# Redesigning a minibinder for a MarR family regulator

The target was a MarR family transcriptional regulator from Cyanobacteriota.

Target sequence: MASDKIDRILEQWQQELPQVNVAPLAVTGRLLRIARLLEKQRETLLAKYGLSVWSFDVLATLRRQGPPYQLKPTDLYSLLMLSSGAMTNRIDRLEQDGIVVRSRSGSDRRSVIVQLTPKGIALADAVMPVLFAQEGALLSEFATPEEVERLVPLLRRLLLAMDAAE

Starting minibinder: SPARELREIVEEYLASLEDRERAERVAREYERFYVRAVGRMSEELRELAEYFEGLIEIYRRTGEPEAMRMPLRRVISEARAME

The two are predicted to dock like this:
């Protein structure tokens, strides 16, 4: 019978803290482990394209806005849920790499806009189908399409509950 | 026309993706074309050419044909619409 690393951890905790209900770890421990593994797989793939997971997130966020693929820095940071201090250095690197440019709004020269360059758009278009095909292949190896679809509403409910608590 | 010339180069590049040496020769043909033609390109066509240049850079880095196919077909389609 196949067991995973979380089964081992549950056994260890049950032995060491028998009075503690460790059953929730069967779910939460797996979610944490799966998130790390997915992030690592993304890092490996994205590195081939000179991207980190973070820079890919910026790229993807701008790309899905539609033409002209731009956002104010404050909107971009809000959508990525990141602090402005950490973002400035990272946007500087993307601009240095030719992926984005900073420009002033057409009618409001005081506003700065972050926008994908044509090369940035090309990079998004090349990478996103490959990344999502890789993750689609992963999902199809473990379960039928119907089983994967049953998982979605459970994950959505958990995510909504956690977002509401913030 | 510059749009037709770009389209023909991109079609050759797409056809060359299983042969990196051939793809690189087409990339260099594009670079000569760009220098020759950029002054006659509309802004829209110039942006499309720069998008294609980005794809060349990606393929030089990765050697991954599958990532290139859909974006290259998009360039071909958009260039044809500008002819």
């Amino acid at each position: 019978m196949a067991s995973d690393k979380i089964d081992r951890i549950l056994e260890q905790w049950q032995q060491e803290l028998p009075q503690v209900n460790v059953a929730p770890l069967a779910v939460t421990g797996r979610l944490l482990r799966i998130a790390r593994l997915l992030e690592k797989q993304r890092e490996t793939l994205l590195a081939k394209y000179g991207l980190s997971v973070w820079s890919f997130d910026v790229l993807a966020t701008l790309r899905r806005q539609g033409p002209p693929y731009q956002l104010k820095p404050t909107d971009l940071y809000s959508l990525l849920m990141l602090s402005s201090g950490a973002m400035t250095n990272r946007i500087d690197r993307l601009e240095q790499d030719g992926i984005v440019v900073r420009s002033r709004s057409g009618s409001d020269r005081r506003s700065v806009i972050v926008q994908l360059t044509p090369k940035g758009i090309a990079l998004a278009d090349a990478v996103m189908p490959v990344l999502f095909a890789q993750e689609g292949a992963l999902l199809s190896e473990f379960a039928t399409p119907e089983e994967v679809e049953r998982l979605v509403p459970l994950l959505r409910r958990l995510l909504l509950a956690m977002d509401a608590a913030e | 026309s510059p749009a037709r010339e770009l389209r023909e180069i991109v079609e050759e590049y797409l056809a060359s993706l299983e042969d990196r040496e051939r793809a690189e020769r087409v990339a260099r043909e594009y670079e000569r074309f760009y220098v020759r033609a950029v002054g006659r390109m509309s802004e829209e066509l110039r942006e499309l050419a720069e998008y294609f240049e980005g794809l060349i850079e990606i393929y030089r880095r990765t050697g991954e044909p599958e990532a290139m196919r859909m974006p290259l077909r998009r360039v071909i389609s958009e260039a044809r619409a500008m002819e």

Everything said here about binding comes from computed structures and outcomes, not from measurements.

## Step 1: E47R/E78R

We began with E47R/E78R, and versus the starting design, this variant was predicted to be the stronger binder. On the binder's third helix, Arg47 rested against the target's Pro118, just as Glu47 had. Position 78, on the fourth helix, made no lasting contact either way. Two negative charges became positive, but the contacts did not explain the gain. Both replacements went into the running best.

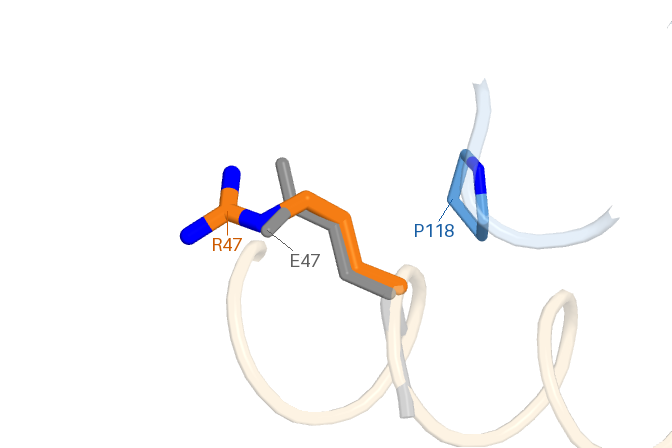
E47R beside the target's Pro118, with the old side chain gray, the new one orange and target residues blue. The close-ups each come from a single predicted structure, whose polar contacts are dashed; the text goes by what most predictions agree on, which may be fewer bonds.

## Step 2: I58V

With I58V, predicted affinity for the target was roughly maintained. Valine is a carbon shorter than isoleucine, yet from the third helix it still reached the target's Tyr49, Leu123 and Ala126. That largely nonpolar patch apparently accepted either branched side chain. We kept Ile58.

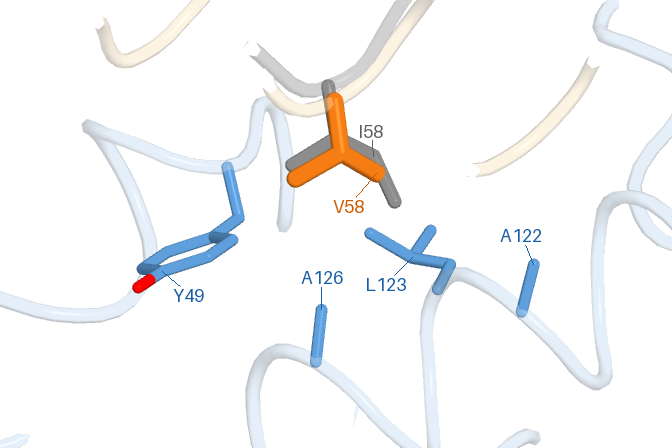
I58V with the target's Tyr49, Ala122, Leu123 and Ala126.

## Step 3: E29R/Y34R/G54A

E29R/Y34R/G54A rendered the binder more potent in the predictions. Positions 29 and 34, on the second helix, had no steady hold on the target before or after. On the third helix, Gly54 had only grazed the target's Lys119 and Ala122, whereas Ala54 settled against Lys119.

Elsewhere, the binder's Ile58 picked up the target's Ala122, Met70 met Asp125, and Arg74 hydrogen-bonded to Tyr69. The binder's Glu57 lost its packing and salt bridge with Lys119. This step could not apportion the credit, and all three replacements were carried forward.

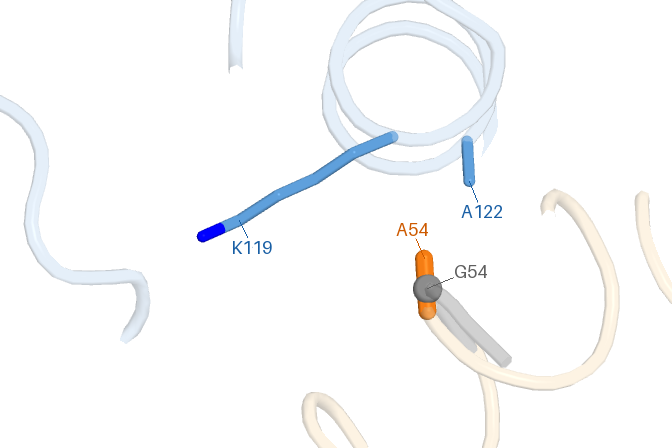
G54A with the target's Lys119 and Ala122.

## Step 4: E50I/M70I/R74Y

The binder with E50I/M70I/R74Y was a weaker predicted hit than the running best. Ile50 touched the target's Pro118 as glutamate had, while position 70 traded the target's Asp125 for Pro129.

Now consider the binder's Arg74, on the fourth helix. Although close to the target's like-charged Arg63, it had formed a salt bridge with Asp125 and the hydrogen bond to Tyr69. Uncharged Tyr74 kept neither, and the binder's Ile58 also let go of Ala122. The lost charge pair was a plausible cause, though not an isolated one. The running best stood.

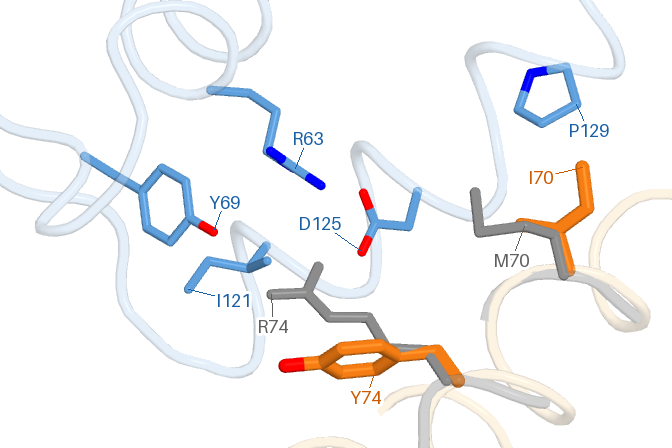
R74Y and M70I with the target's Arg63, Tyr69, Ile121, Asp125 and Pro129.

## Step 5: I58V/R74D

I58V/R74D amounted to a large predicted setback. Val58 retained only the target's Tyr49, losing Ala122, Leu123 and Ala126, and Asp74 found no stable partner. Since valine had been tolerated on the earlier design, suspicion fell on the aspartate, a negative charge replacing the partner of the target's negative Asp125. We kept neither replacement.

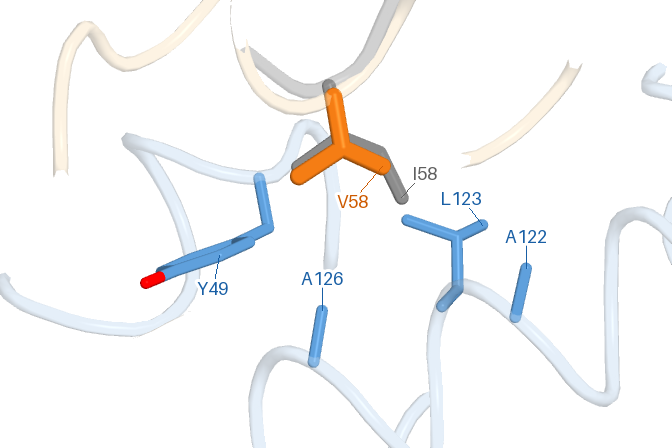
I58V with the target's Tyr49, Ala122, Leu123 and Ala126.

## Step 6: R61F/T62W

Versus the running best, the R61F/T62W variant was expected to be a far weaker binder. At the end of the third helix, Arg61 had lain against the target's Lys48 and Tyr49, and Thr62 against Tyr49. With two aromatic rings there, the binder could not be placed reliably, so crowding remained only a guess. The pair was dropped.

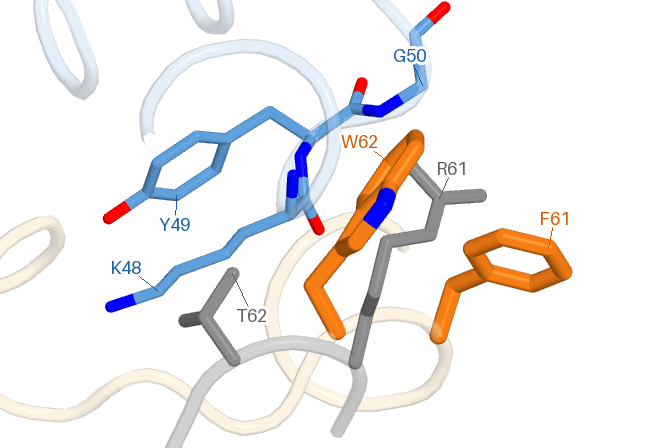
T62W and R61F with the target's Lys48, Tyr49 and Gly50.

## Step 7: Y51W/R74A

With Y51W/R74A, predicted affinity decreased sharply. The third helix's Tyr51 had covered the target's Ile121, Ala122 and Asp125, and hydrogen-bonded to that aspartate. Tryptophan is bulkier and lacks the hydroxyl, while alanine cannot supply Arg74's salt bridge. Both polar links to Asp125 were thus at risk, but no trustworthy pose emerged to confirm that reading. The running best was unchanged.

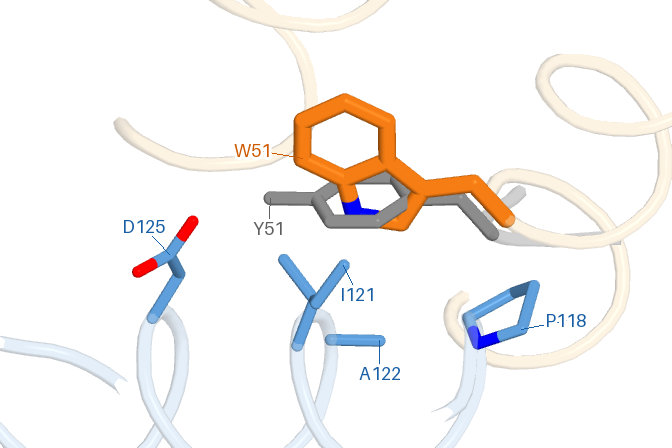
Y51W with the target's Pro118, Ile121, Ala122 and Asp125.

## Step 8: A54G

The reversal A54G left the binder neither more nor less potent, as modelled. Glycine again only brushed the target's Lys119 and Ala122. The binder's Glu57 recovered its packing and salt bridge with Lys119, and Glu64 paired with the target's Lys48. In exchange, Ile58 lost Ala122 and Ala126, and Arg74 lost Tyr69.

These shifts may have cancelled out, and the result suggested that step 3 owed more to its two arginines than to alanine. Ala54 stayed.

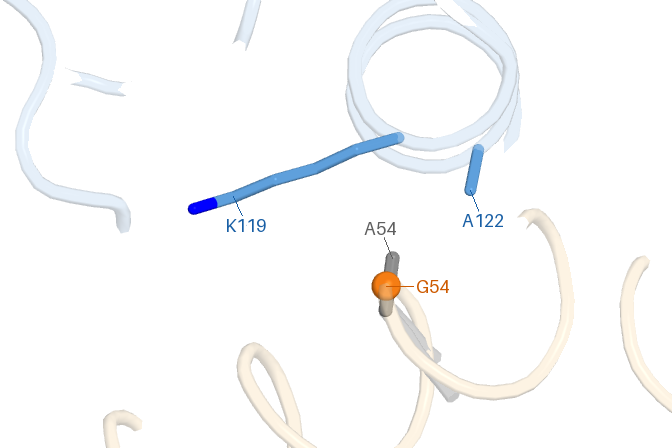
A54G with the target's Lys119 and Ala122.

## Step 9: R61Q/A67L/P71I

The binder with R61Q/A67L/P71I was a much weaker predicted hit. Gln61 scarcely reached the target's Lys48 and left Tyr49. On the fourth helix, Ala67 had nestled against the target's Tyr49 and Ala126, whereas Leu67 touched Ala126 and Pro129. Ile71 met the target's Asp125 as proline had.

However, the binder's Met70 lost Asp125, and Arg74 lost both Asp125 and Tyr69. Perhaps the larger side chains displaced this helix, although Gln61 could share the blame. None was retained.

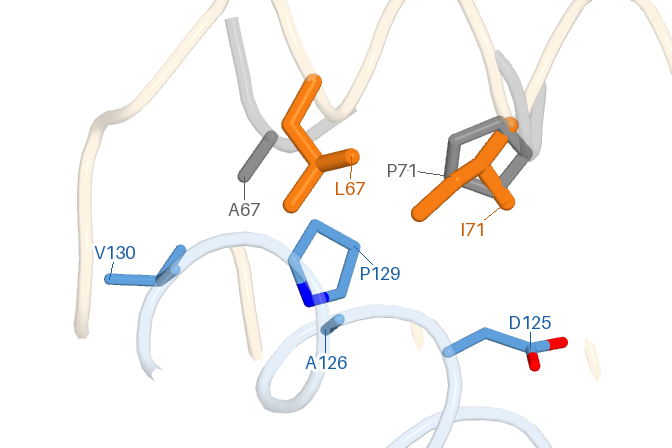
A67L and P71I with the target's Asp125, Ala126, Pro129 and Val130, the old binder laid onto the new pose.

## Step 10: Y13F

Y13F came out as a neutral change in the predictions. It removed a hydroxyl from the first helix, where neither ring engaged the target steadily, so little difference made sense. Tyr13 remained.

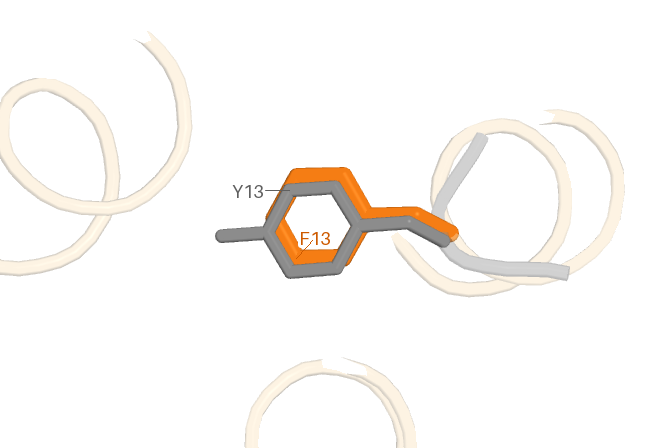
Y13F, with no target residue near enough to draw.

## Step 11: E50D/R61Q

Compared with the running best, E50D/R61Q was predicted to be the weaker binder. Asp50 preserved both the negative charge and the contact with the target's Pro118. Gln61, shorter than arginine and uncharged, no longer held the target's Lys48 or Tyr49. That made position 61 the likelier source of the loss, and we set both replacements aside.

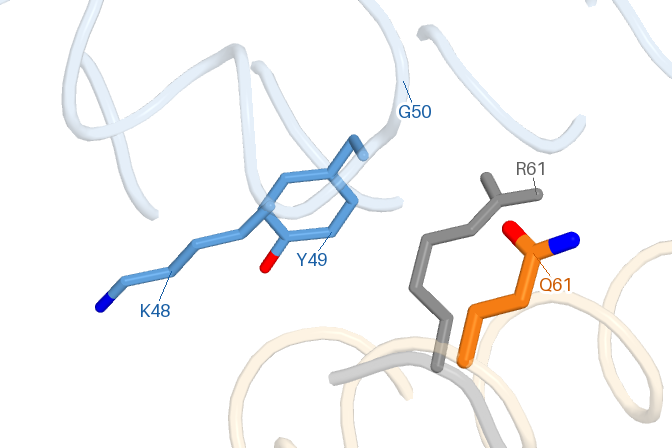
R61Q with the target's Lys48, Tyr49 and Gly50.

## Step 12: R47I/E50R/E64P

With R47I/E50R/E64P, computed affinity fell steeply. The binder's Arg47 and Glu50 had both leaned on the target's Pro118, while Glu64, in a loop, had just skimmed Tyr49. The replacements altered the charges near Pro118 and restricted the loop's backbone. With no dependable pose, we could not tell which mattered, and the running best stood.

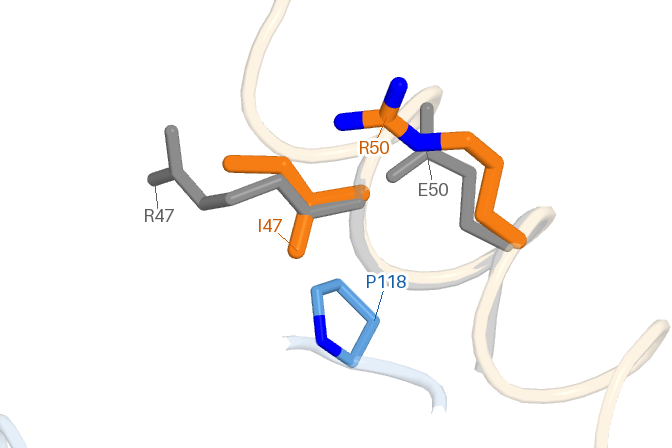
R47I and E50R by the target's Pro118, the variant laid onto the earlier design's pose.

## Step 13: R61E

R61E rendered the binder far less potent in the predictions. Here position 61 changed alone. Glutamate lost arginine's packing on the target's Lys48 and Tyr49, and a new salt bridge from the binder's Glu64 to Lys48 did not compensate.

You might have expected an acid to suit a neighboring lysine. The site seemed instead to favor arginine's long chain and flat, hydrogen-bonding tip, which also fitted the glutamine and phenylalanine results. Arg61 stayed.

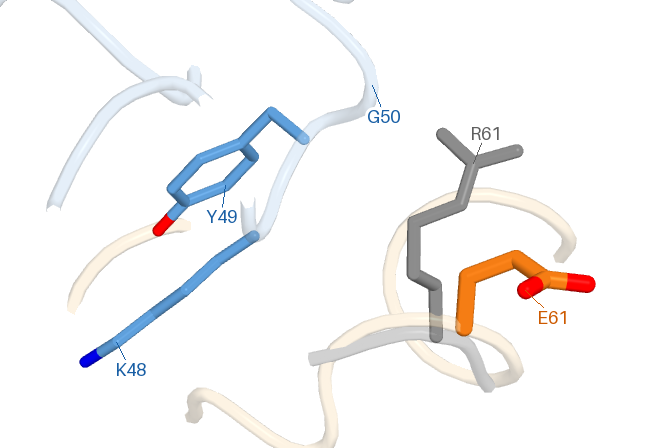
R61E with the target's Lys48, Tyr49 and Gly50.

## Step 14: A81R

The binder with A81R was a comparable predicted hit to the running best. Near the end of the fourth helix, neither residue made lasting contact with the target. Added positive charge, then, did not help everywhere. We kept Ala81.

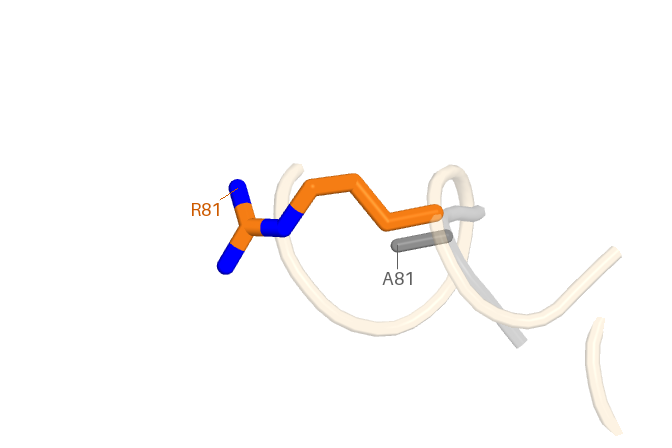
A81R, with no target residue close enough to show.

## Step 15: A54S/M70L/R74Y

A54S/M70L/R74Y was a predicted setback. Ser54 sat against the target's Lys119 as alanine had. Leu70 gave up methionine's contact with the target's Asp125 and only grazed Pro129. Tyr74 again lacked arginine's links to Asp125 and Tyr69. The loss echoed step 4, but both steps also changed Met70, so its role could not be separated. Nothing was carried forward.

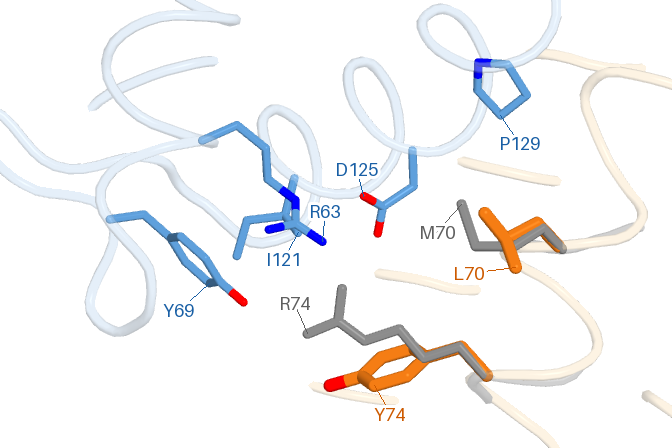
R74Y and M70L with the target's Arg63, Tyr69, Ile121, Asp125 and Pro129.

## Step 16: V10A

Versus the running best, the V10A variant was modelled as the stronger binder. Neither residue at this first-helix position touched the target steadily, so the contacts offered no explanation. Alanine favors helices more than valine does, which might have helped indirectly. This variant became the running best.

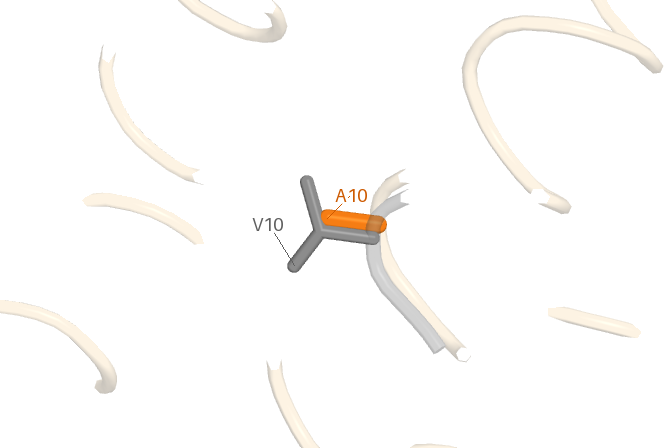
V10A, with no target residue within drawing range.

## The resulting design

The best design overall carried V10A/E29R/Y34R/E47R/G54A/E78R. It had a confidently modelled interface and was predicted to bind far better than the start, although only positions 47 and 54 among these touched the target.

Final sequence: SPARELREIAEEYLASLEDRERAERVARRYERFRVRAVGRMSEELRRLAEYFEALIEIYRRTGEPEAMRMPLRRVISRARAME

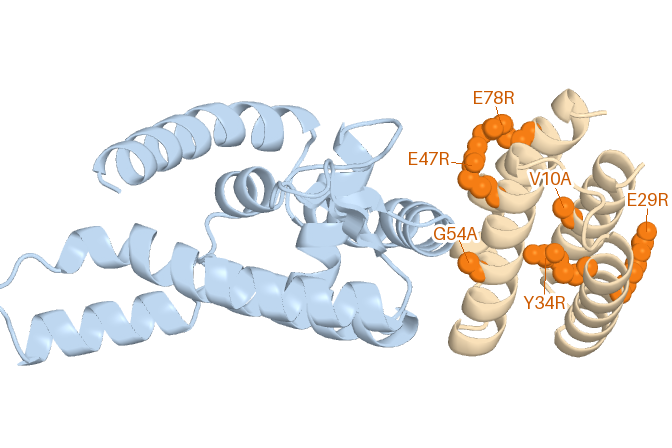
The final complex, with the target pale blue, the binder pale orange and side chains that differ from the start as orange spheres.

## What this target wants

The predictions favored a binder whose third and fourth helices covered the target's Tyr49 and its helix face from Pro118 to Ala126. At one edge, they favored the binder's Arg61, packed on the target's Lys48 and Tyr49 and, in the final model, hydrogen-bonded to the backbone of Ala47 and Lys48. At the other, they favored Tyr51's hydrogen bond and Arg74's salt bridge to the target's Asp125, though neither binder residue was tested alone.

Between those edges, the favored binder had nonpolar Leu55 and a branched aliphatic residue at 58, with alanine or glycine at 54. Compact Thr62 and Ala67 flanked the target's Tyr49, Met70 and Pro71 lay on Asp125, and Arg47 and Glu50 rested on Pro118.

Above all, the predictions argued against an acid at binder position 61. On evidence from combined replacements, they also discouraged other substitutes for Arg61, removing Arg74, and adding bulk at 51, 62 or 67. They favored keeping that contact core while exploring positions away from the interface.